Editing a nanobody against a Bacteroidales single-stranded DNA-binding protein

The target was a single-stranded DNA-binding protein from Bacteroidales: MKKIENSFCVSGFIGQDATIREFQNASVARFSLAVSHGEKDKEGKVQYTSAFVNLEAWRKNEAKSSFDILKKGTLITCQGYLKPETWTGEDGKERNRINWVVTKFYPAEEIEQGKKG

The starting nanobody, numbered sequentially along its chain, was: QVQLVESGGGLVQAGGSLRLSCAASGSGSRILEAGWYRQAPGKQRDFLAVILAGGSTYYADSVKGRFTISRDNAKNTAYLQMNSLKVEDTAVYYCAAILLGSGIYAYWGQGTQVTVSS

Folding the sequences together gives this model.
């Protein structure tokens, strides 16, 4: 029986400095990552779209300094998994969102032009 | 083969201006997002500015009001207009971009030197 795959790997520019909250045993950094796309419309003209994806990363408190790279403008690579969250709203309707949980993050490493590999 | 190439660097006196260009080339590649950075010798690379696909921009506080990022989609090029240059702006300037081609990938240019003389 195969396990269900649930992972992402995405690179982009951080929109603003991460907000960091410390708990008794762990800290969380919440930040946003710009994601853009372009597609041709029916007339052949390219239409561009962008959005920020909200991400969270958890570390033990002794490793909280790893969050120091999560600054506005950092070009970062994030790997993690999608965590669905569901609840019932005040109107009685079922609601949900997808939480992007980052398990590994690092600056998108410099590669000499043409040497991506 | 996809490349980012910076140009427009050089020697300029304090108070002067320069415009840097970052051109993306390669069959079918297009800039989705671009950013500018600089690195002085012995220092970490500093963020300067980002431009998104829709034209939204944001800047490091240290250069806000003096530097302006822009893009020209027809030329597949991003720009950094640098005004009121100071000796402290001396660095190698790098562009980075997220390019759309056969996939979506991050790329860095090789850098262009800017030297501001007093």
């Amino acid at each position: 029986m195969k396990k269900i795959e649930n992972s992402f790997c995405v690179s982009g520019f951080i929109g603003q400095d991460a907000t960091i909250r410390e708990f008794q045993n762990a800290s969380v950094a919440r930040f946003s990552l710009a994601v853009s796309h372009g597609e041709k419309d029916k007339e052949g003209k390219v239409q561009y779209t962008s959005a920020f994806v909200n991400l969270e990363a958890w570390r033990k408190n002794e490793a909280k300094s790893s969050f120091d790279i999560l600054k506005k403008g950092t070009l970062i690579t994030c790997q993690g998994y999608l965590k669905p969250e569901t609840w019932t709203g005040e109107d009685g309707k079922e609601r949900n969102r997808i939480n992007w949980v980052v398990t590994k993050f690092y600056p998108a490493e410099e590669i000499e032009q043409g040497k991506k590999g | 083969q996809v490349q980012l190439v910076e140009s427009g660097g050089g020697l300029v006196q304090a108070g002067g201006s320069l415009r840097l260009s970052c051109a993306a080339s390669g069959s079918g590649s297009r800039i989705l997002e671009a950013g500018w950075y600089r690195q002085a010798p012995g220092k970490q690379r500093d963020f300067l500015a980002v431009i998104l696909a829709g034209g939204s921009t944001y800047y490091a506080d240290s250069v806000k009001g003096r530097f302006t990022i822009s893009r020209d989609n027809a030329k597949n090029t991003a720009y950094l207009q640098m005004n009121s240059l100071k000796v402290e702006d001396t660095a190698v300037y790098y562009c980075a971009a997220i390019l759309l081609g056969s996939g979506i990938y991050a790329y860095w240019g090789q850098g262009t030197q800017v030297t501001v003389s007093s």

All structures and outcomes here were computed predictions, with no experiment to confirm them.

Trial 1, G54V in CDR2, ranked higher than the starting design and became the running best. Glycine had only grazed target S50, whereas valine rested against target Y48, T49 and S50. The binder backbone at positions 53 and 54 also gained hydrogen bonds to S50. A small branched side chain probably filled unused space along this strand.

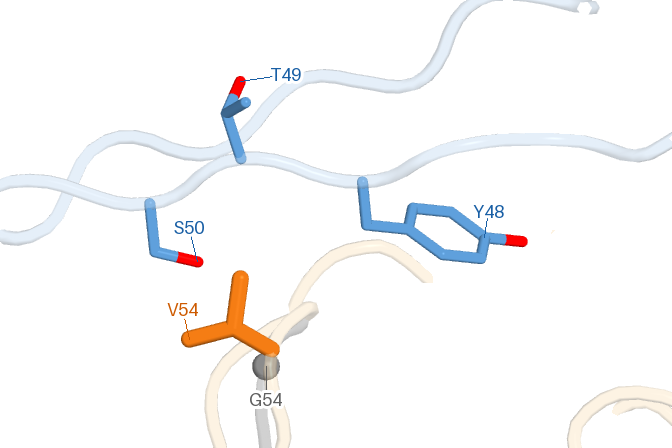
G54V beside target Y48, T49 and S50, with the old side chain gray, the new one orange and target residues blue. Here and below, any dashes link polar atoms that lie close in one sampled model; the description keeps to bonds found in a majority of the models.

Trial 2, I98P in CDR3, ranked far lower than the running best. Isoleucine had touched target S11 and L75. Proline kept L75 and met F13, but the binder shifted and its L32 left target S36 and H37. Proline's constrained backbone may have distorted the base of the loop.

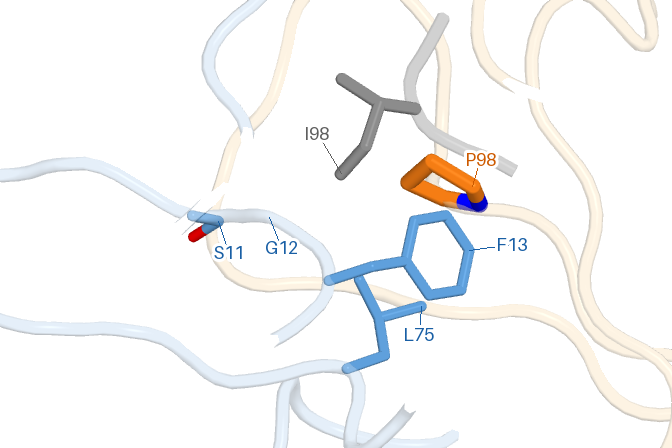
I98P with target S11, G12, F13 and L75.

Trial 3, L32F + I98F + L100I + Y107L, underperformed heavily in silico. In CDR3, F98 spread across more of the target, including F13 and A108, but I100 lost target G38 and L107 lost target Q113. In CDR1, F32 gave up target H37. The binder moved, perhaps to accommodate the larger rings, though no single edit could be blamed.

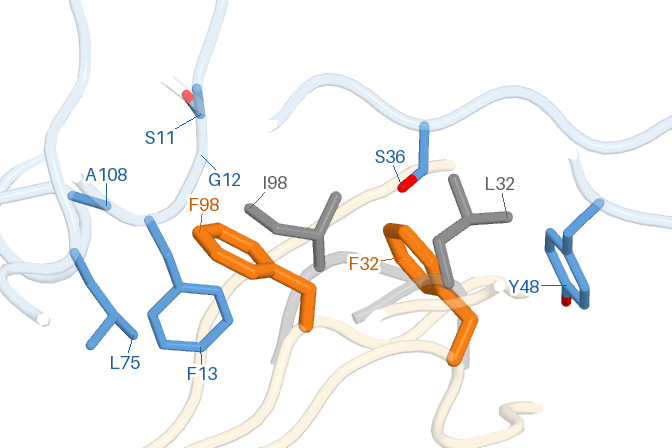
I98F and L32F with target S11, F13, S36, Y48, L75 and A108.

In trial 4, Y58P in CDR2 ranked far lower. Tyrosine had lain against target I14, G15, F52 and K72 and hydrogen-bonded to the I14 backbone. Proline reached only G15, and the binding geometry changed. This patch seemed to need a broad side chain with a hydrogen-bond donor, and proline offered neither feature.

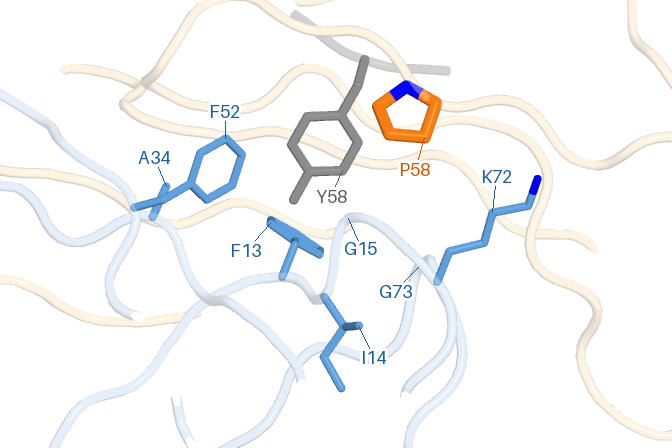
Y58P with target I14, G15, F52 and K72.

Trial 5 combined G35N + Y58G + I98V + G103E and ranked far below the running best. The binder could not be placed reliably, so its new contacts were unknown. Removing the ring that had covered target I14 and F52 was one plausible cause, and crowding target F13 from binder position 35 was another.

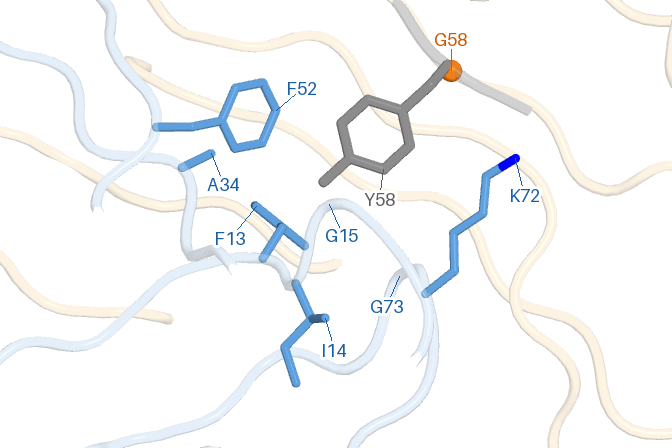
Y58G, overlaid on the earlier design's pose, with target I14, G15, F52 and K72.

Trial 6, Y59F in CDR2, ranked about level and was not kept. Both residues hydrogen-bonded to target K72 through their own backbone, which probably made the tyrosine hydroxyl dispensable. Contacts lost elsewhere, including a salt bridge from binder R45 to target E109, had little apparent cost.

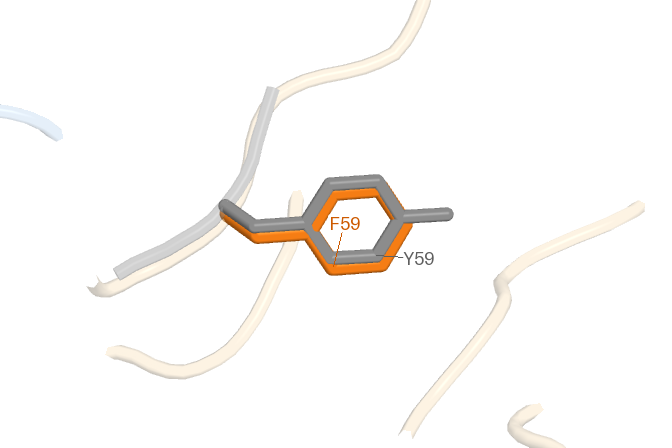
Y59F, with no target residue near enough to draw.

Trial 7, Y105G in CDR3, outperformed the running best in silico and was carried forward with G54V. Tyrosine had leaned on target K116, near the chain's end. Glycine instead made a backbone hydrogen bond to target S11, while binder I104 reached target C9 and T77. Shedding the ring may have let the loop settle against these strands, even though the R45 salt bridge was lost.

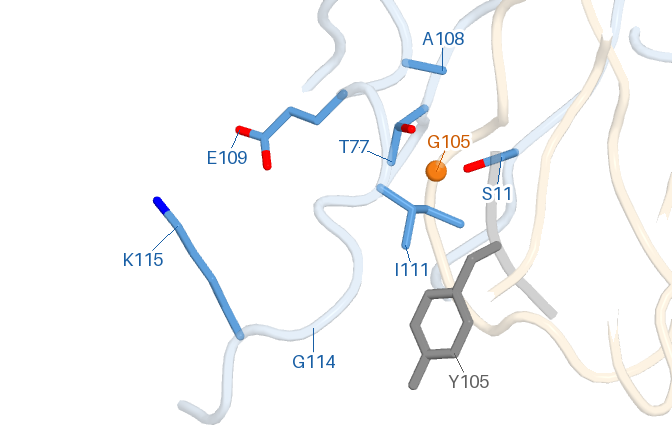
Y105G with target S11, T77, A108 and E109.

Trial 8, E33R + L52S + A53D + Y59F, ranked far lower and yielded no trustworthy arrangement of the complex. Beforehand, binder E33 had hydrogen-bonded to target S36, while binder L52 and A53 had covered target A34, Y48, S50 and F52. Reversing a charge and making nonpolar contacts polar could each have hurt. Only Y59F had been tested alone, with little effect.

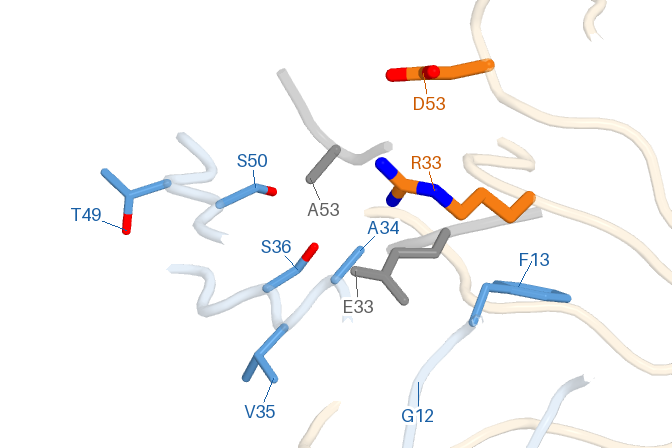
E33R and A53D with target F13, A34, S36, T49 and S50.

Trial 9, E33D + Y58W + I104G + A106I, ranked higher, and all four edits entered the running best. The shorter D33 retained contact with target F13 and a hydrogen bond to S36, but lost the bond to that residue's backbone. W58 preserved tyrosine's packing and its bond to the target I14 backbone, and also lay against F13. G104 let go of target C9 and T77, while I106 added target A108 to alanine's contact with L75.

Elsewhere, binder D61 gained a salt bridge to target K72, and binder A53 and V54 lost their bonds to target S50. Broader nonpolar coverage may have outweighed the losses, but the credit belonged to the combination.

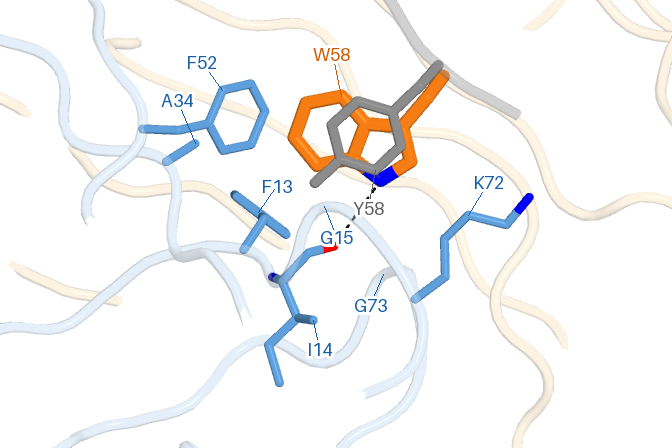
Y58W with target F13, I14, G15, F52 and K72.

Trial 10, G103R in CDR3, left the ranking essentially unchanged and was not adopted. Neither residue held a lasting contact with the target, so the added charge probably stayed in solvent.

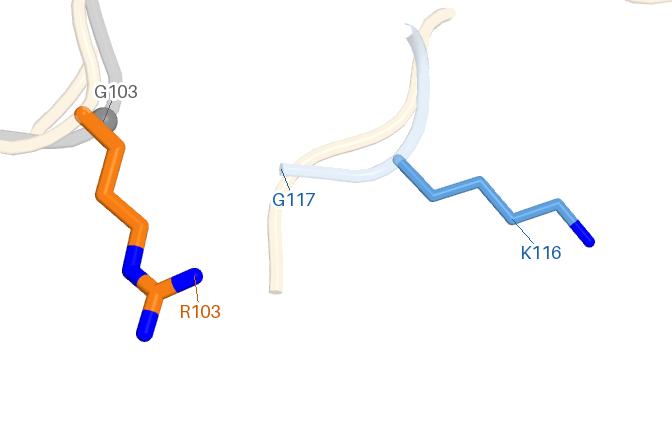
G103R with target K116 and G117.

Trial 11, G105A, roughly tied with the running best, and glycine stayed. By then this CDR3 position no longer held its bond to target S11, and alanine found no stable partner either. A methyl group appeared to be tolerated here.

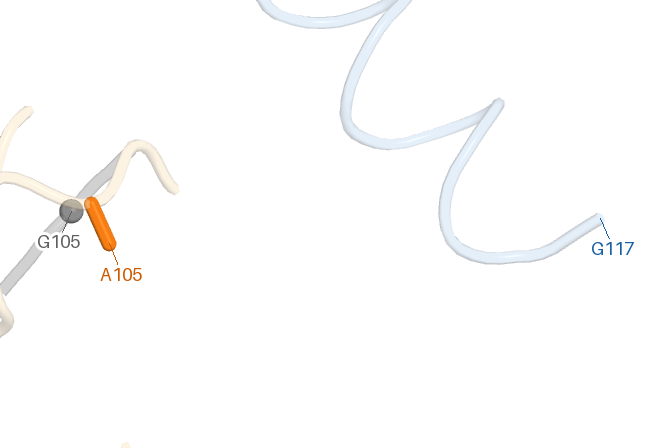
G105A with target G117.

With G35R + W58F + A96Y + L100Q, trial 12 underperformed by a wide margin in silico. R35 and Y96 both pressed against target F13, and Q100 added a hydrogen bond to the target G38 backbone. R35 also bonded to the target G73 backbone, while binder Y37 lost both F13 and G73. F58, lacking a side-chain donor, lost the bond to target I14, and the binder's D61 salt bridge disappeared. The bulkier residues may have displaced better contacts, although the edits were not separated.

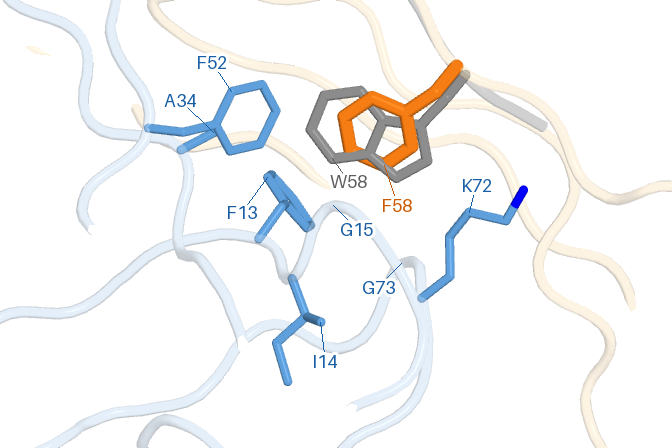
W58F with target F13, I14, G15, F52 and K72.

Trial 13, A34E in the binder's CDR1, made no real difference to the ranking and was set aside. Glutamate, like alanine, only brushed target F13, suggesting that this side chain pointed away from the interface.

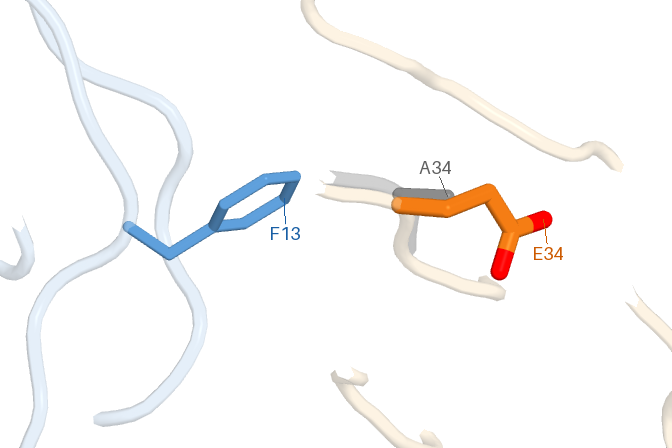
A34E with target F13.

Trial 14, D33F in CDR1, ranked far lower. Phenylalanine covered target G12, F13, A34, V35 and S36 but could not replace aspartate's hydrogen bond to S36. Binder Y37 came off target F13, and binder W58 lost its bond to target I14. New backbone bonds from binder I106 to target E109 and I111 did not compensate. The site appeared to prefer a hydrogen-bond acceptor to nonpolar bulk.

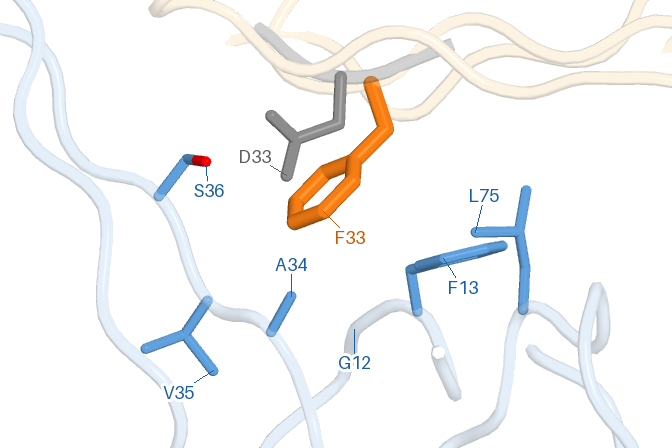
D33F with target G12, F13, A34, V35 and S36.

In trial 15, G35E in CDR1 sharply underperformed the running best in silico. Glycine had sat just at the edge of target F13, and with glutamate there was no dependable placement to inspect. A charged side chain may have had too little room beside that ring.

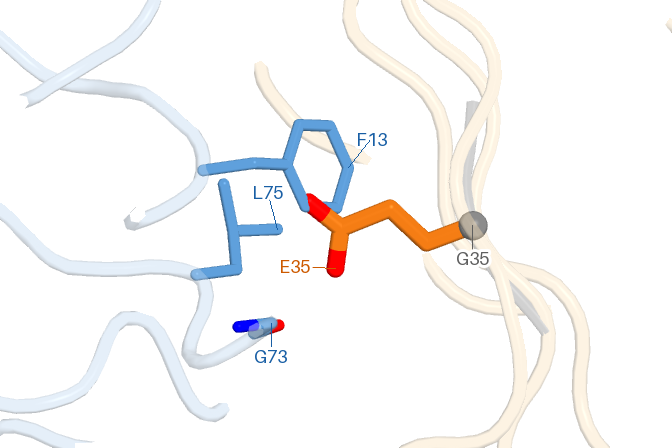
G35E, overlaid on the earlier design's pose, with target F13, G73 and L75.

Trial 16, I106V in CDR3, ranked on a par with the running best, which kept isoleucine. Both side chains contacted target L75 and A108, so the smaller branched residue seemed sufficient for this nonpolar patch.

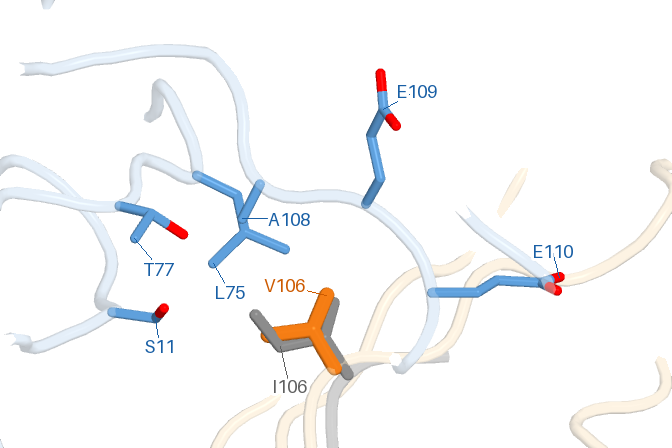
I106V with target S11, L75, T77 and A108.

Trial 17, G104Y in CDR3, ranked about the same and was not retained. Neither glycine nor tyrosine engaged the target consistently, so the ring presumably added nothing to the interface.

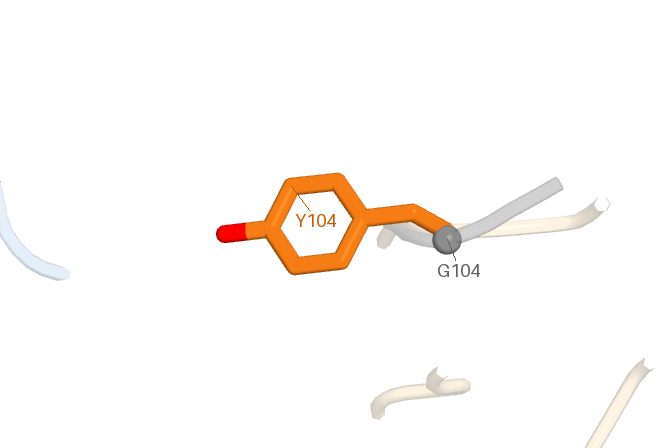
G104Y, with no target residue within drawing range.

The overall best came from trial 9 and ranked far higher than the start. It carried E33D + G54V + Y58W + I104G + Y105G + A106I, and its interface was predicted with confidence.

Its sequence was: QVQLVESGGGLVQAGGSLRLSCAASGSGSRILDAGWYRQAPGKQRDFLAVILAVGSTWYADSVKGRFTISRDNAKNTAYLQMNSLKVEDTAVYYCAAILLGSGGGIYWGQGTQVTVSS

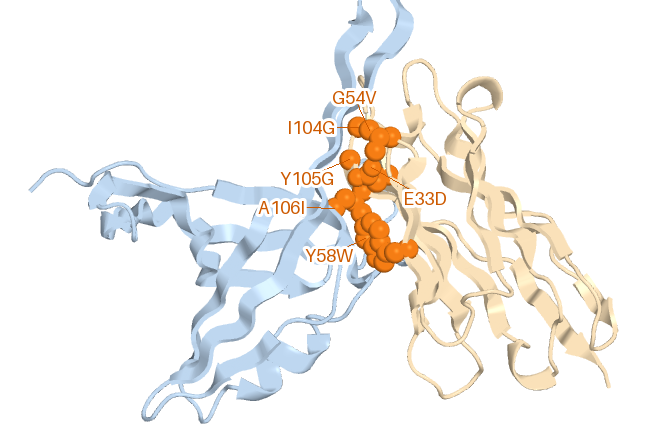
The whole final complex, with the target pale blue, the binder pale orange and side chains that differ from the start as orange spheres.

Taken together, the predictions favored nonpolar coverage of target F13 and L75, bordered by hydrogen bonds. Binder Y37, V50, I98, I106 and W108 supplied that coverage, with valine serving about equally at 106. Binder position 58 did best with an aromatic donor, tyrosine or tryptophan, reaching the target I14 backbone, and position 33 with aspartate or glutamate bonding to target S36. Valine at binder position 54 suited the target strand from Y48 to S50, while the binder's Y59 backbone and D61 held target K72.

In the binder's CDR3, the predictions favored a small residue at 105 and tolerated arginine at 103 or tyrosine at 104. They disfavored proline at 58 or 98 and phenylalanine at 33. Glycine looked safest at binder position 35, since every variant replacing it ranked far lower, though only glutamate was tested alone. Extra bulk near target F13 was disfavored when it came at the expense of the existing packing and hydrogen bonds.